A loop cysteine, just past a short helix, marks the site where an antibody Fv is modelled on the mRNA interferase MazF from Alphaproteobacteria. All structures and binding effects described here are computed, not measured.

Target sequence: MRRCDVVIVALPGDKPRPALVLQSDELLQSASVLVCPFTSGLEFASPHRVVLEPATANGLRSASVLMTEKMQAIRREKCGDVIGHLTASEMAVVEPQLAFVLGLGSTGTS

Starting Fv: VH: EVKLVESGGDLVKPGGSLKLSCAASGFTISDYNMSWVRQTPDKRLEWVATIKAENDEKYYPDSVKGRFTISRDNAKNTLYLQIDSLKSEDTAIYFCARHYGIDGMNYWGQGTSVTVSS VL: DIVMTQSPATLSVTPGDRVSLSCRASQTDLNYVHWYQQKSHESPRLLIKFAEYLQSGIPSRFSGSGSGSDFTLSINSVEPEDVGVYYCQNQENYPYTFGGGTKLEIK

Binder residues are labelled heavy or light, and numbering is sequential along each chain. At the start, heavy Ile102 in CDR-H3 lies against target Ile8, Val9, Ala10, Lys78 and Cys79, and its backbone hydrogen-bonds to that of Cys79. Heavy Tyr100 and Asp103 cover the target loop from Cys79 to Asp81, while the light chain spans target Ile8, Lys15, Pro16, Pro18 and Arg61. Each step mutates the best design so far, called the reference, and is compared with it.

Introducing heavy Ile102Leu + light Lys49Leu sharply lowers predicted affinity. In the reference, the isoleucine fits between the target's Ile8 to Ala10 strand and Cys79, and the framework lysine grazes target Asp81 and Ile83. The variant has no reliable pose. Shifted branching or the loss of a positive charge near Asp81 could be responsible.

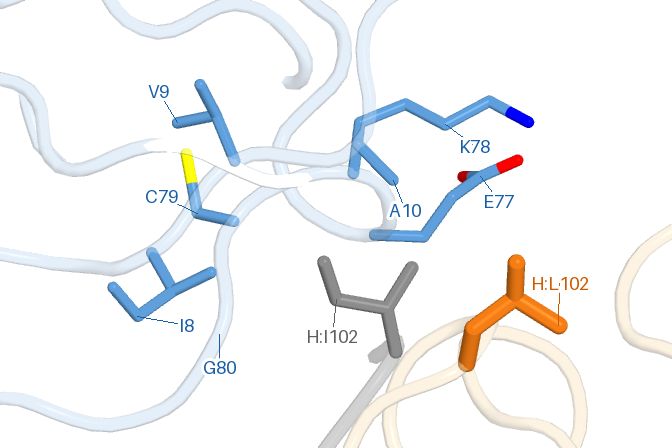
Heavy Ile102Leu beside target Ile8, Ala10 and Cys79, with the old side chain gray, the new one orange and target residues blue. The close-ups each come from a single predicted structure, whose polar contacts are dashed; the discussion ignores those that don't recur across predictions.

The binder is next modified through heavy Asp103Tyr + light Tyr32Val, and its computed affinity falls steeply. The aspartate originally hydrogen-bonds to the backbone of target Asp81, and the light-chain tyrosine rests on target Pro16. The variant cannot be placed with confidence, perhaps because a bulky ring replaces a compact acceptor while the proline loses an aromatic partner.

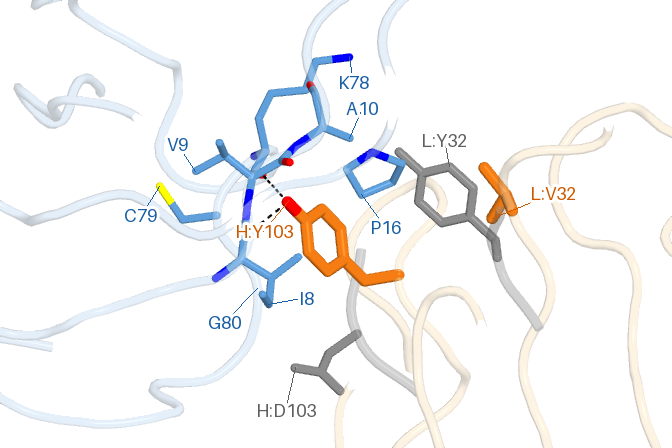
Heavy Asp103Tyr + light Tyr32Val with target Pro16, Cys79 and Gly80.

For heavy Tyr100Lys + heavy Ile102Leu + light Leu54Pro, the predicted consequence is a loss of binding. The pose shifts. Heavy Lys100 retains only target Gly80, and heavy Leu102 gives up the strand and the Cys79 hydrogen bond, merely brushing target Glu77 and Lys78. Light Tyr32 moves from target Pro16 to Ala10. New contacts, including light Pro54 against target Arg61 and a salt bridge from heavy Lys52 to target Glu77, apparently do not compensate.

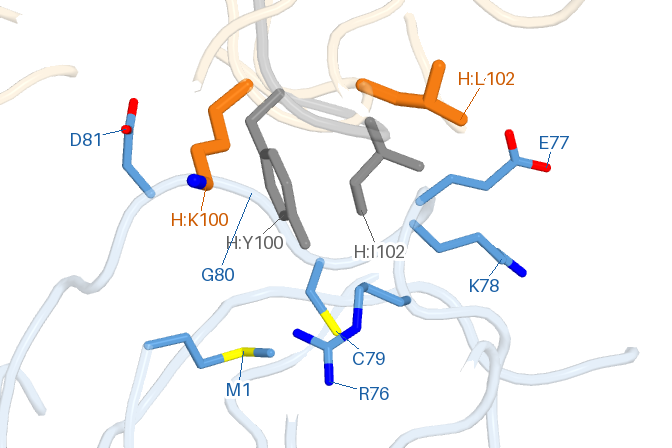
Heavy Tyr100Lys + heavy Ile102Leu along target Arg76 to Asp81.

Introducing light Leu54Pro + light Asn93Ser raises predicted affinity, and this variant becomes the reference. The proline, like the leucine, only skims target Arg61, and light position 93 has no lasting contact in either form. Heavy Glu54 also comes near the like-charged target Glu77. These contacts do not explain the gain, although proline may stiffen CDR-L2.

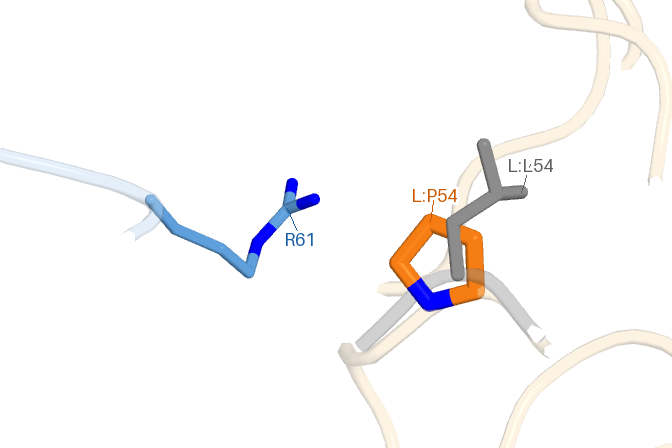
Light Leu54Pro next to target Arg61.

With heavy Ile102Lys + light Tyr32Phe + light Tyr53Glu, modelled affinity falls far below the reference, and no dependable pose emerges. Lysine brings a charge to the largely nonpolar patch that heavy Ile102 occupied. Glutamate replaces a ring that lay across target Ile8, Pro18, Arg61 and Ile83. Both seem more disruptive than removing a hydroxyl near target Pro16, but the step does not separate them.

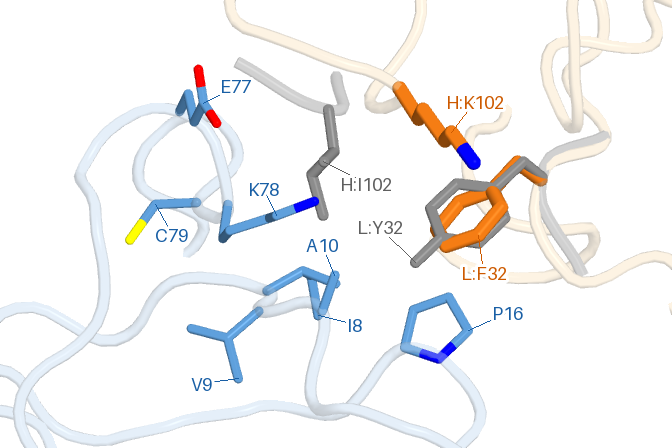
Heavy Ile102Lys + light Tyr32Phe, laid onto the reference pose, with target Ile8, Ala10, Pro16 and Cys79.

The expected consequence of heavy Tyr100Arg + light Tyr53Arg is a large loss of binding. The heavy-chain ring covered target Met1 and Cys79 to Asp81, and the light-chain ring reached from target Ile8 to Arg61. The variant's placement is uncertain. Flexible, charged arginines probably substitute poorly for these flat surfaces, especially beside a target arginine.

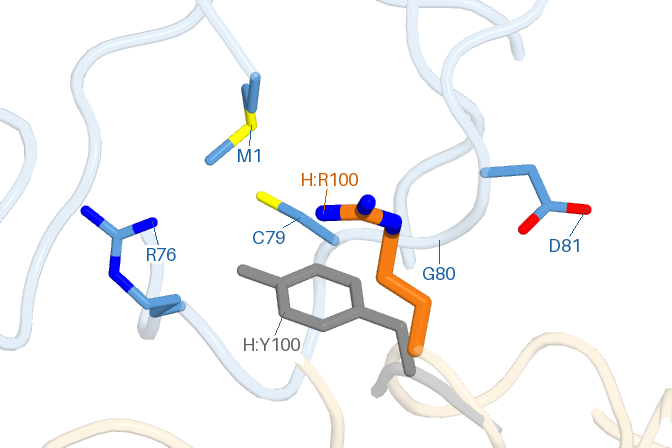
Heavy Tyr100Arg with target Met1, Arg76 and Cys79 to Asp81.

Introducing heavy Gly101Asn + light Phe50Leu lowers computed affinity. Where glycine made only glancing contact, asparagine hydrogen-bonds to the backbone of target Arg76 and Cys79 and leans on Glu77. However, heavy Ile102 loses its backbone bond to Cys79, and heavy Tyr100 leaves target Met1 and Cys79. Light Leu50 still meets target Ile8 and Pro16. The new hydrogen bonds may come at the expense of a better CDR-H3 arrangement.

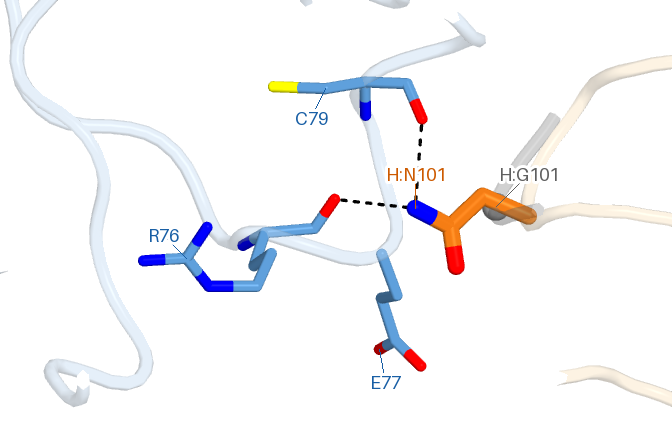
Heavy Gly101Asn with target Arg76, Glu77 and Cys79.

When the binder carries light Tyr32Val + light Pro54Arg, its predicted affinity falls. Valine does not keep the tyrosine's contact with target Pro16, and arginine finds no stable partner. Heavy Ile102 also loses target Ile8, and light Tyr53 loses target Ile83. This thinner nonpolar packing seems to outweigh a new hydrogen bond from light Asn31 to the backbone of target Asp14.

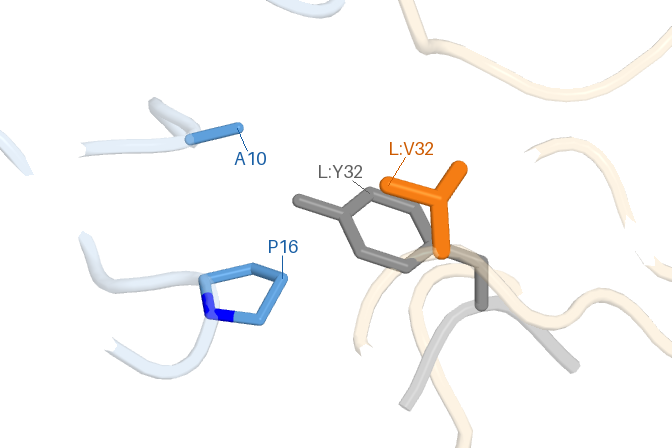
Light Tyr32Val near target Ala10 and Pro16.

For heavy Tyr100Arg + light Phe50Leu + light Tyr53Arg, the modelled result is a large loss of affinity. Heavy Arg100 scarcely reaches target Cys79 and Asp81. Light Arg53 keeps target Ile8 but abandons Pro18 and Ile83, and puts its charge near Arg61. Light Leu50 retains the phenylalanine's partners, and light Lys49 gains a salt bridge to target Asp81. Lost ring packing and charge repulsion are the likely costs.

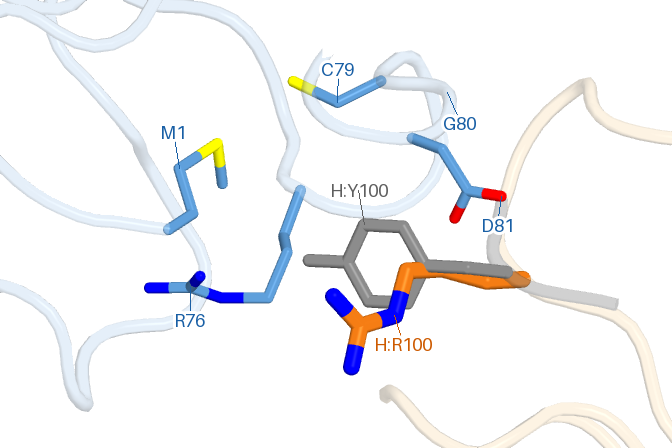
Heavy Tyr100Arg beside target Met1, Cys79, Gly80 and Asp81.

Introducing light Asn31His keeps predicted affinity about the same, so the reference is unchanged. Histidine sits against target Lys15 and Pro16 just as asparagine does, suggesting that this CDR-L1 position accepts either polar side chain.

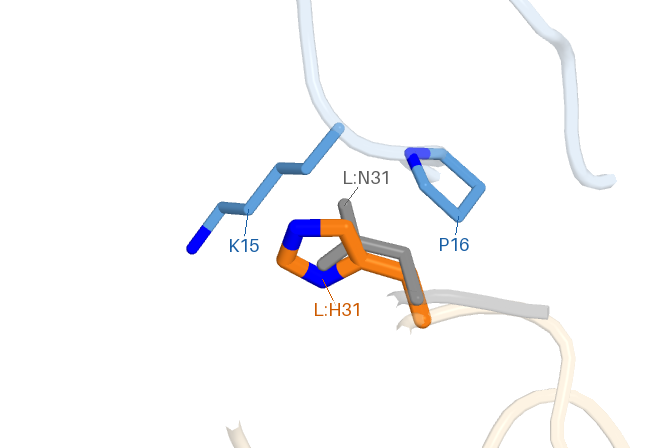
Light Asn31His with target Lys15 and Pro16.

CDR-H3 is then modified through heavy Tyr100Glu + heavy Gly101Val + heavy Ile102Trp, and computed affinity drops sharply. All three original residues lay at or near target Cys79, and the variant yields no trustworthy pose. Glutamate could repel target Asp81, valine could restrict a turn that glycine permits, and tryptophan may be too large for the isoleucine's space.

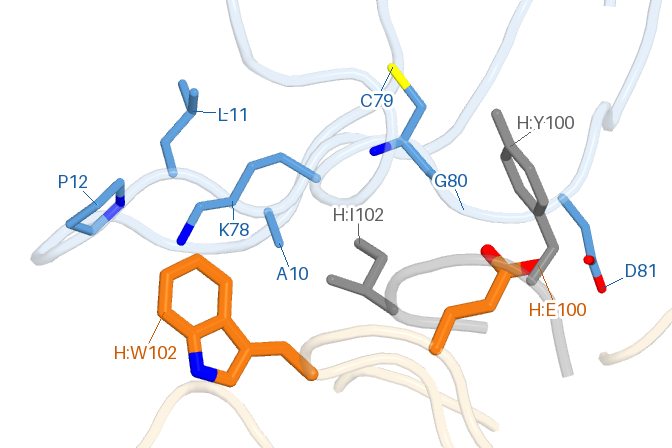
Heavy Tyr100Glu + heavy Ile102Trp with target Ala10 to Pro12 and Lys78 to Asp81.

The predicted effect of light Tyr32Asp + light Tyr53Trp on complex formation is a loss. Tryptophan preserves the contacts with target Ile8, Pro18, Arg61 and Ile83, whereas aspartate hardly reaches target Pro16. That points to the missing ring at light position 32, though a cost from the larger tryptophan cannot be excluded.

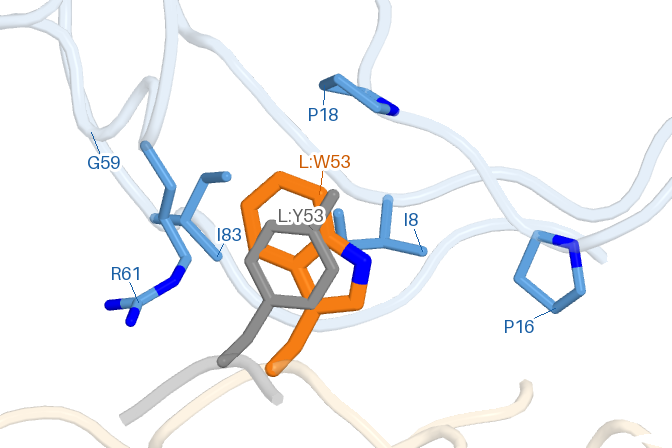
Light Tyr53Trp among target Ile8, Pro18, Arg61 and Ile83.

Introducing heavy Asn106Ser + light Asn31His + light Ala51Ile raises modelled affinity, and all three mutations enter the reference. Serine gives up the asparagine's hydrogen bond to target Asp81, histidine stays on target Lys15 and Pro16, and light position 51 remains without a steady partner. The contacts offer no clear reason. Since the histidine alone was neutral, an indirect effect involving the other mutations is plausible.

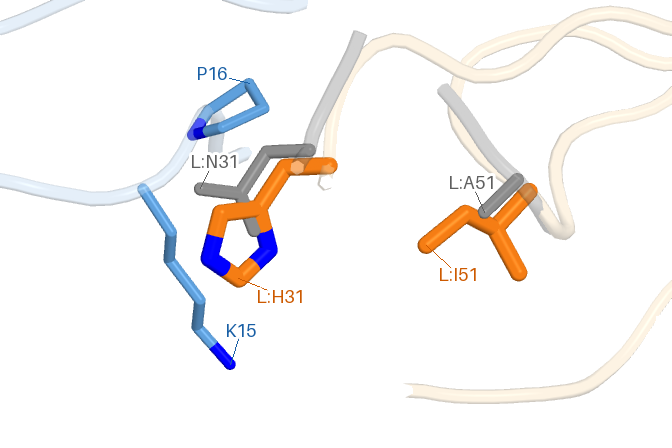
Light Asn31His + light Ala51Ile with target Lys15 and Pro16.

With heavy Asp103Ser alone, predicted affinity falls steeply, and the pose becomes uncertain. The aspartate lay against target Gly80 and Asp81 and hydrogen-bonded to the latter's backbone. Serine removes the pairing of like charges, but may be too short to keep that bond. The aspartate's fit appears to matter more than the repulsion.

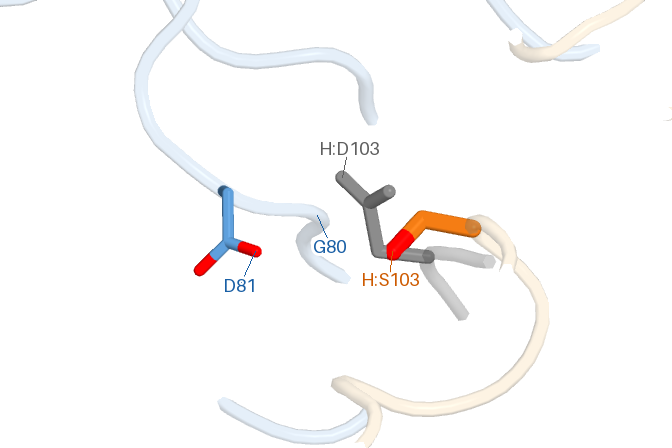
Heavy Asp103Ser, laid onto the reference pose, with target Gly80 and Asp81.

For heavy Gly104Ala, the computed consequence is a gain in binding, and the mutation is carried forward. Neither residue makes sustained contact with the target, so the effect is presumably indirect. Alanine allows fewer backbone conformations than glycine and may steady the neighbouring heavy Ile102 and Asp103.

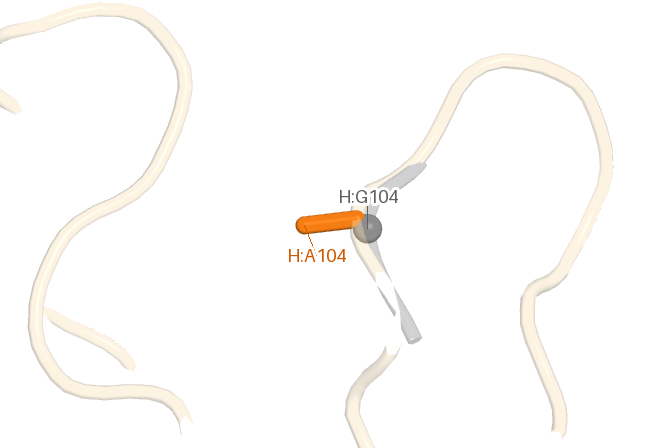
Heavy Gly104Ala, with no target residue near enough to be drawn.

Introducing light Lys49Arg leaves expected affinity essentially level, and the reference keeps its lysine. That framework side chain only grazes target Asp81 and Ile83, while arginine hydrogen-bonds to the backbone of target Asp81 and Val82. The cost of ordering and desolvating the arginine may cancel the benefit.

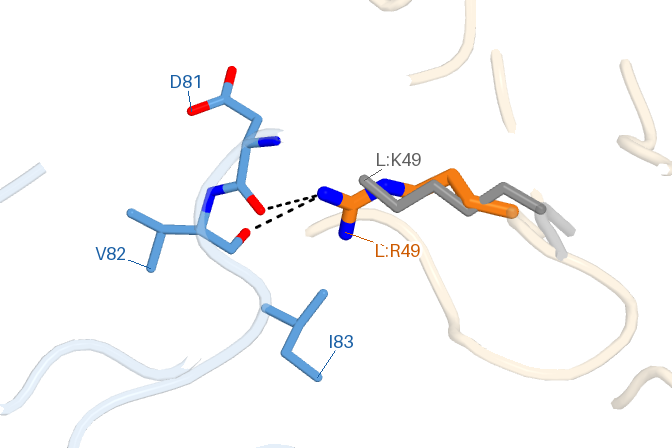
Light Lys49Arg with target Asp81, Val82 and Ile83.

The binder is modified through heavy Tyr100Asp + light Phe50Leu + light Tyr53Val, and its predicted affinity falls greatly. The step strips aromatic cover from target Cys79 to Asp81 and from Ile8, Pro16, Arg61 and Ile83, and no credible pose remains. The smaller side chains probably leave gaps, and the new aspartate may repel target Asp81.

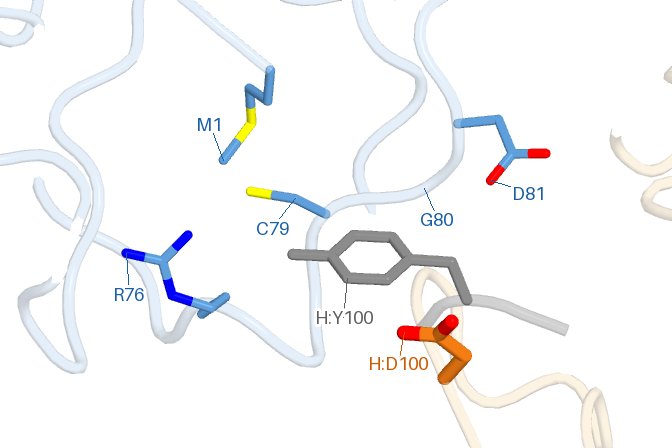
Heavy Tyr100Asp with target Arg76, Cys79, Gly80 and Asp81.

The modelled consequence of heavy Ile102Tyr is a large loss of binding. The isoleucine's packing on target Ile8 to Ala10 and its backbone bond to Cys79 give way to a poorly defined complex. Tyrosine is probably too long and flat for this space. Together with the leucine, lysine and tryptophan variants, this suggests that shape matters as well as hydrophobicity.

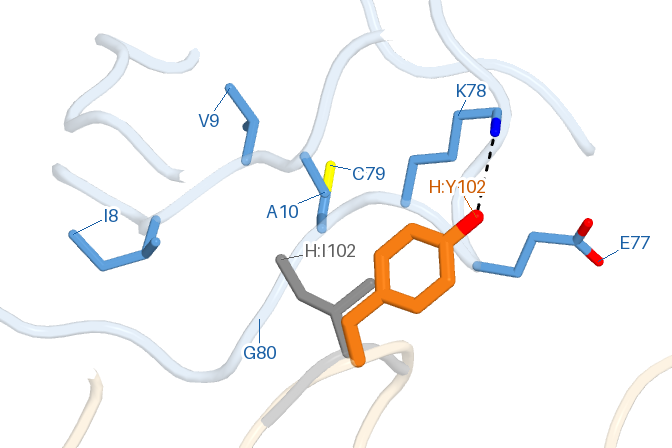
Heavy Ile102Tyr with target Ile8 to Ala10 and Glu77 to Gly80.

The best design overall carries heavy Gly104Ala + heavy Asn106Ser + light Asn31His + light Ala51Ile + light Leu54Pro + light Asn93Ser. It is predicted to bind far better than the starting Fv, and its interface is modelled with confidence.

Final Fv: VH: EVKLVESGGDLVKPGGSLKLSCAASGFTISDYNMSWVRQTPDKRLEWVATIKAENDEKYYPDSVKGRFTISRDNAKNTLYLQIDSLKSEDTAIYFCARHYGIDAMSYWGQGTSVTVSS VL: DIVMTQSPATLSVTPGDRVSLSCRASQTDLHYVHWYQQKSHESPRLLIKFIEYPQSGIPSRFSGSGSGSDFTLSINSVEPEDVGVYYCQNQESYPYTFGGGTKLEIK

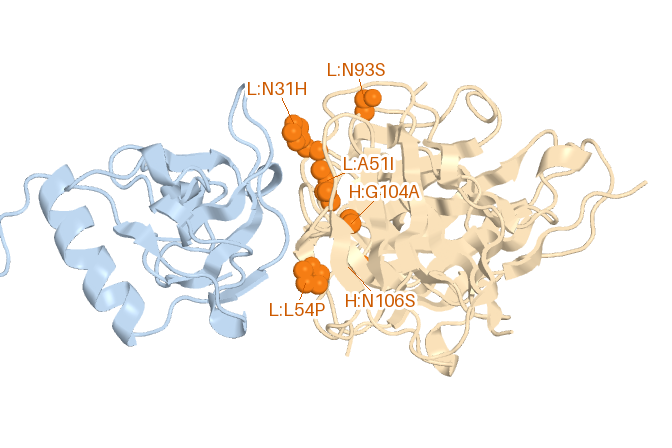
The whole final complex, with the target pale blue, the binder pale orange and side chains that differ from the start as orange spheres.

The predictions favor a binder that keeps its CDR-H3 grip on the target's Cys79 to Asp81 loop. The firmest evidence, from single mutations, supports isoleucine at heavy 102, compact and branched against the nonpolar strand, and aspartate at heavy 103, bonded to the target backbone despite the nearby acid. Tyrosine at heavy 100 and glycine at heavy 101 also appear preferred, as do the rings of light Tyr32, Phe50 and Tyr53 across target Ile8, Pro16, Arg61 and Ile83, although these positions were changed only in combination.

Predicted gains come from the margins of the interface: alanine at heavy 104, and the combinations containing light Pro54 and Ser93 or heavy Ser106 with light His31 and Ile51. The predictions argue against reshaping or charging heavy 102, replacing heavy Asp103, and trading the contact rings for charged or small side chains. An added hydrogen bond or salt bridge is not enough to improve computed binding, particularly when existing packing is lost with it.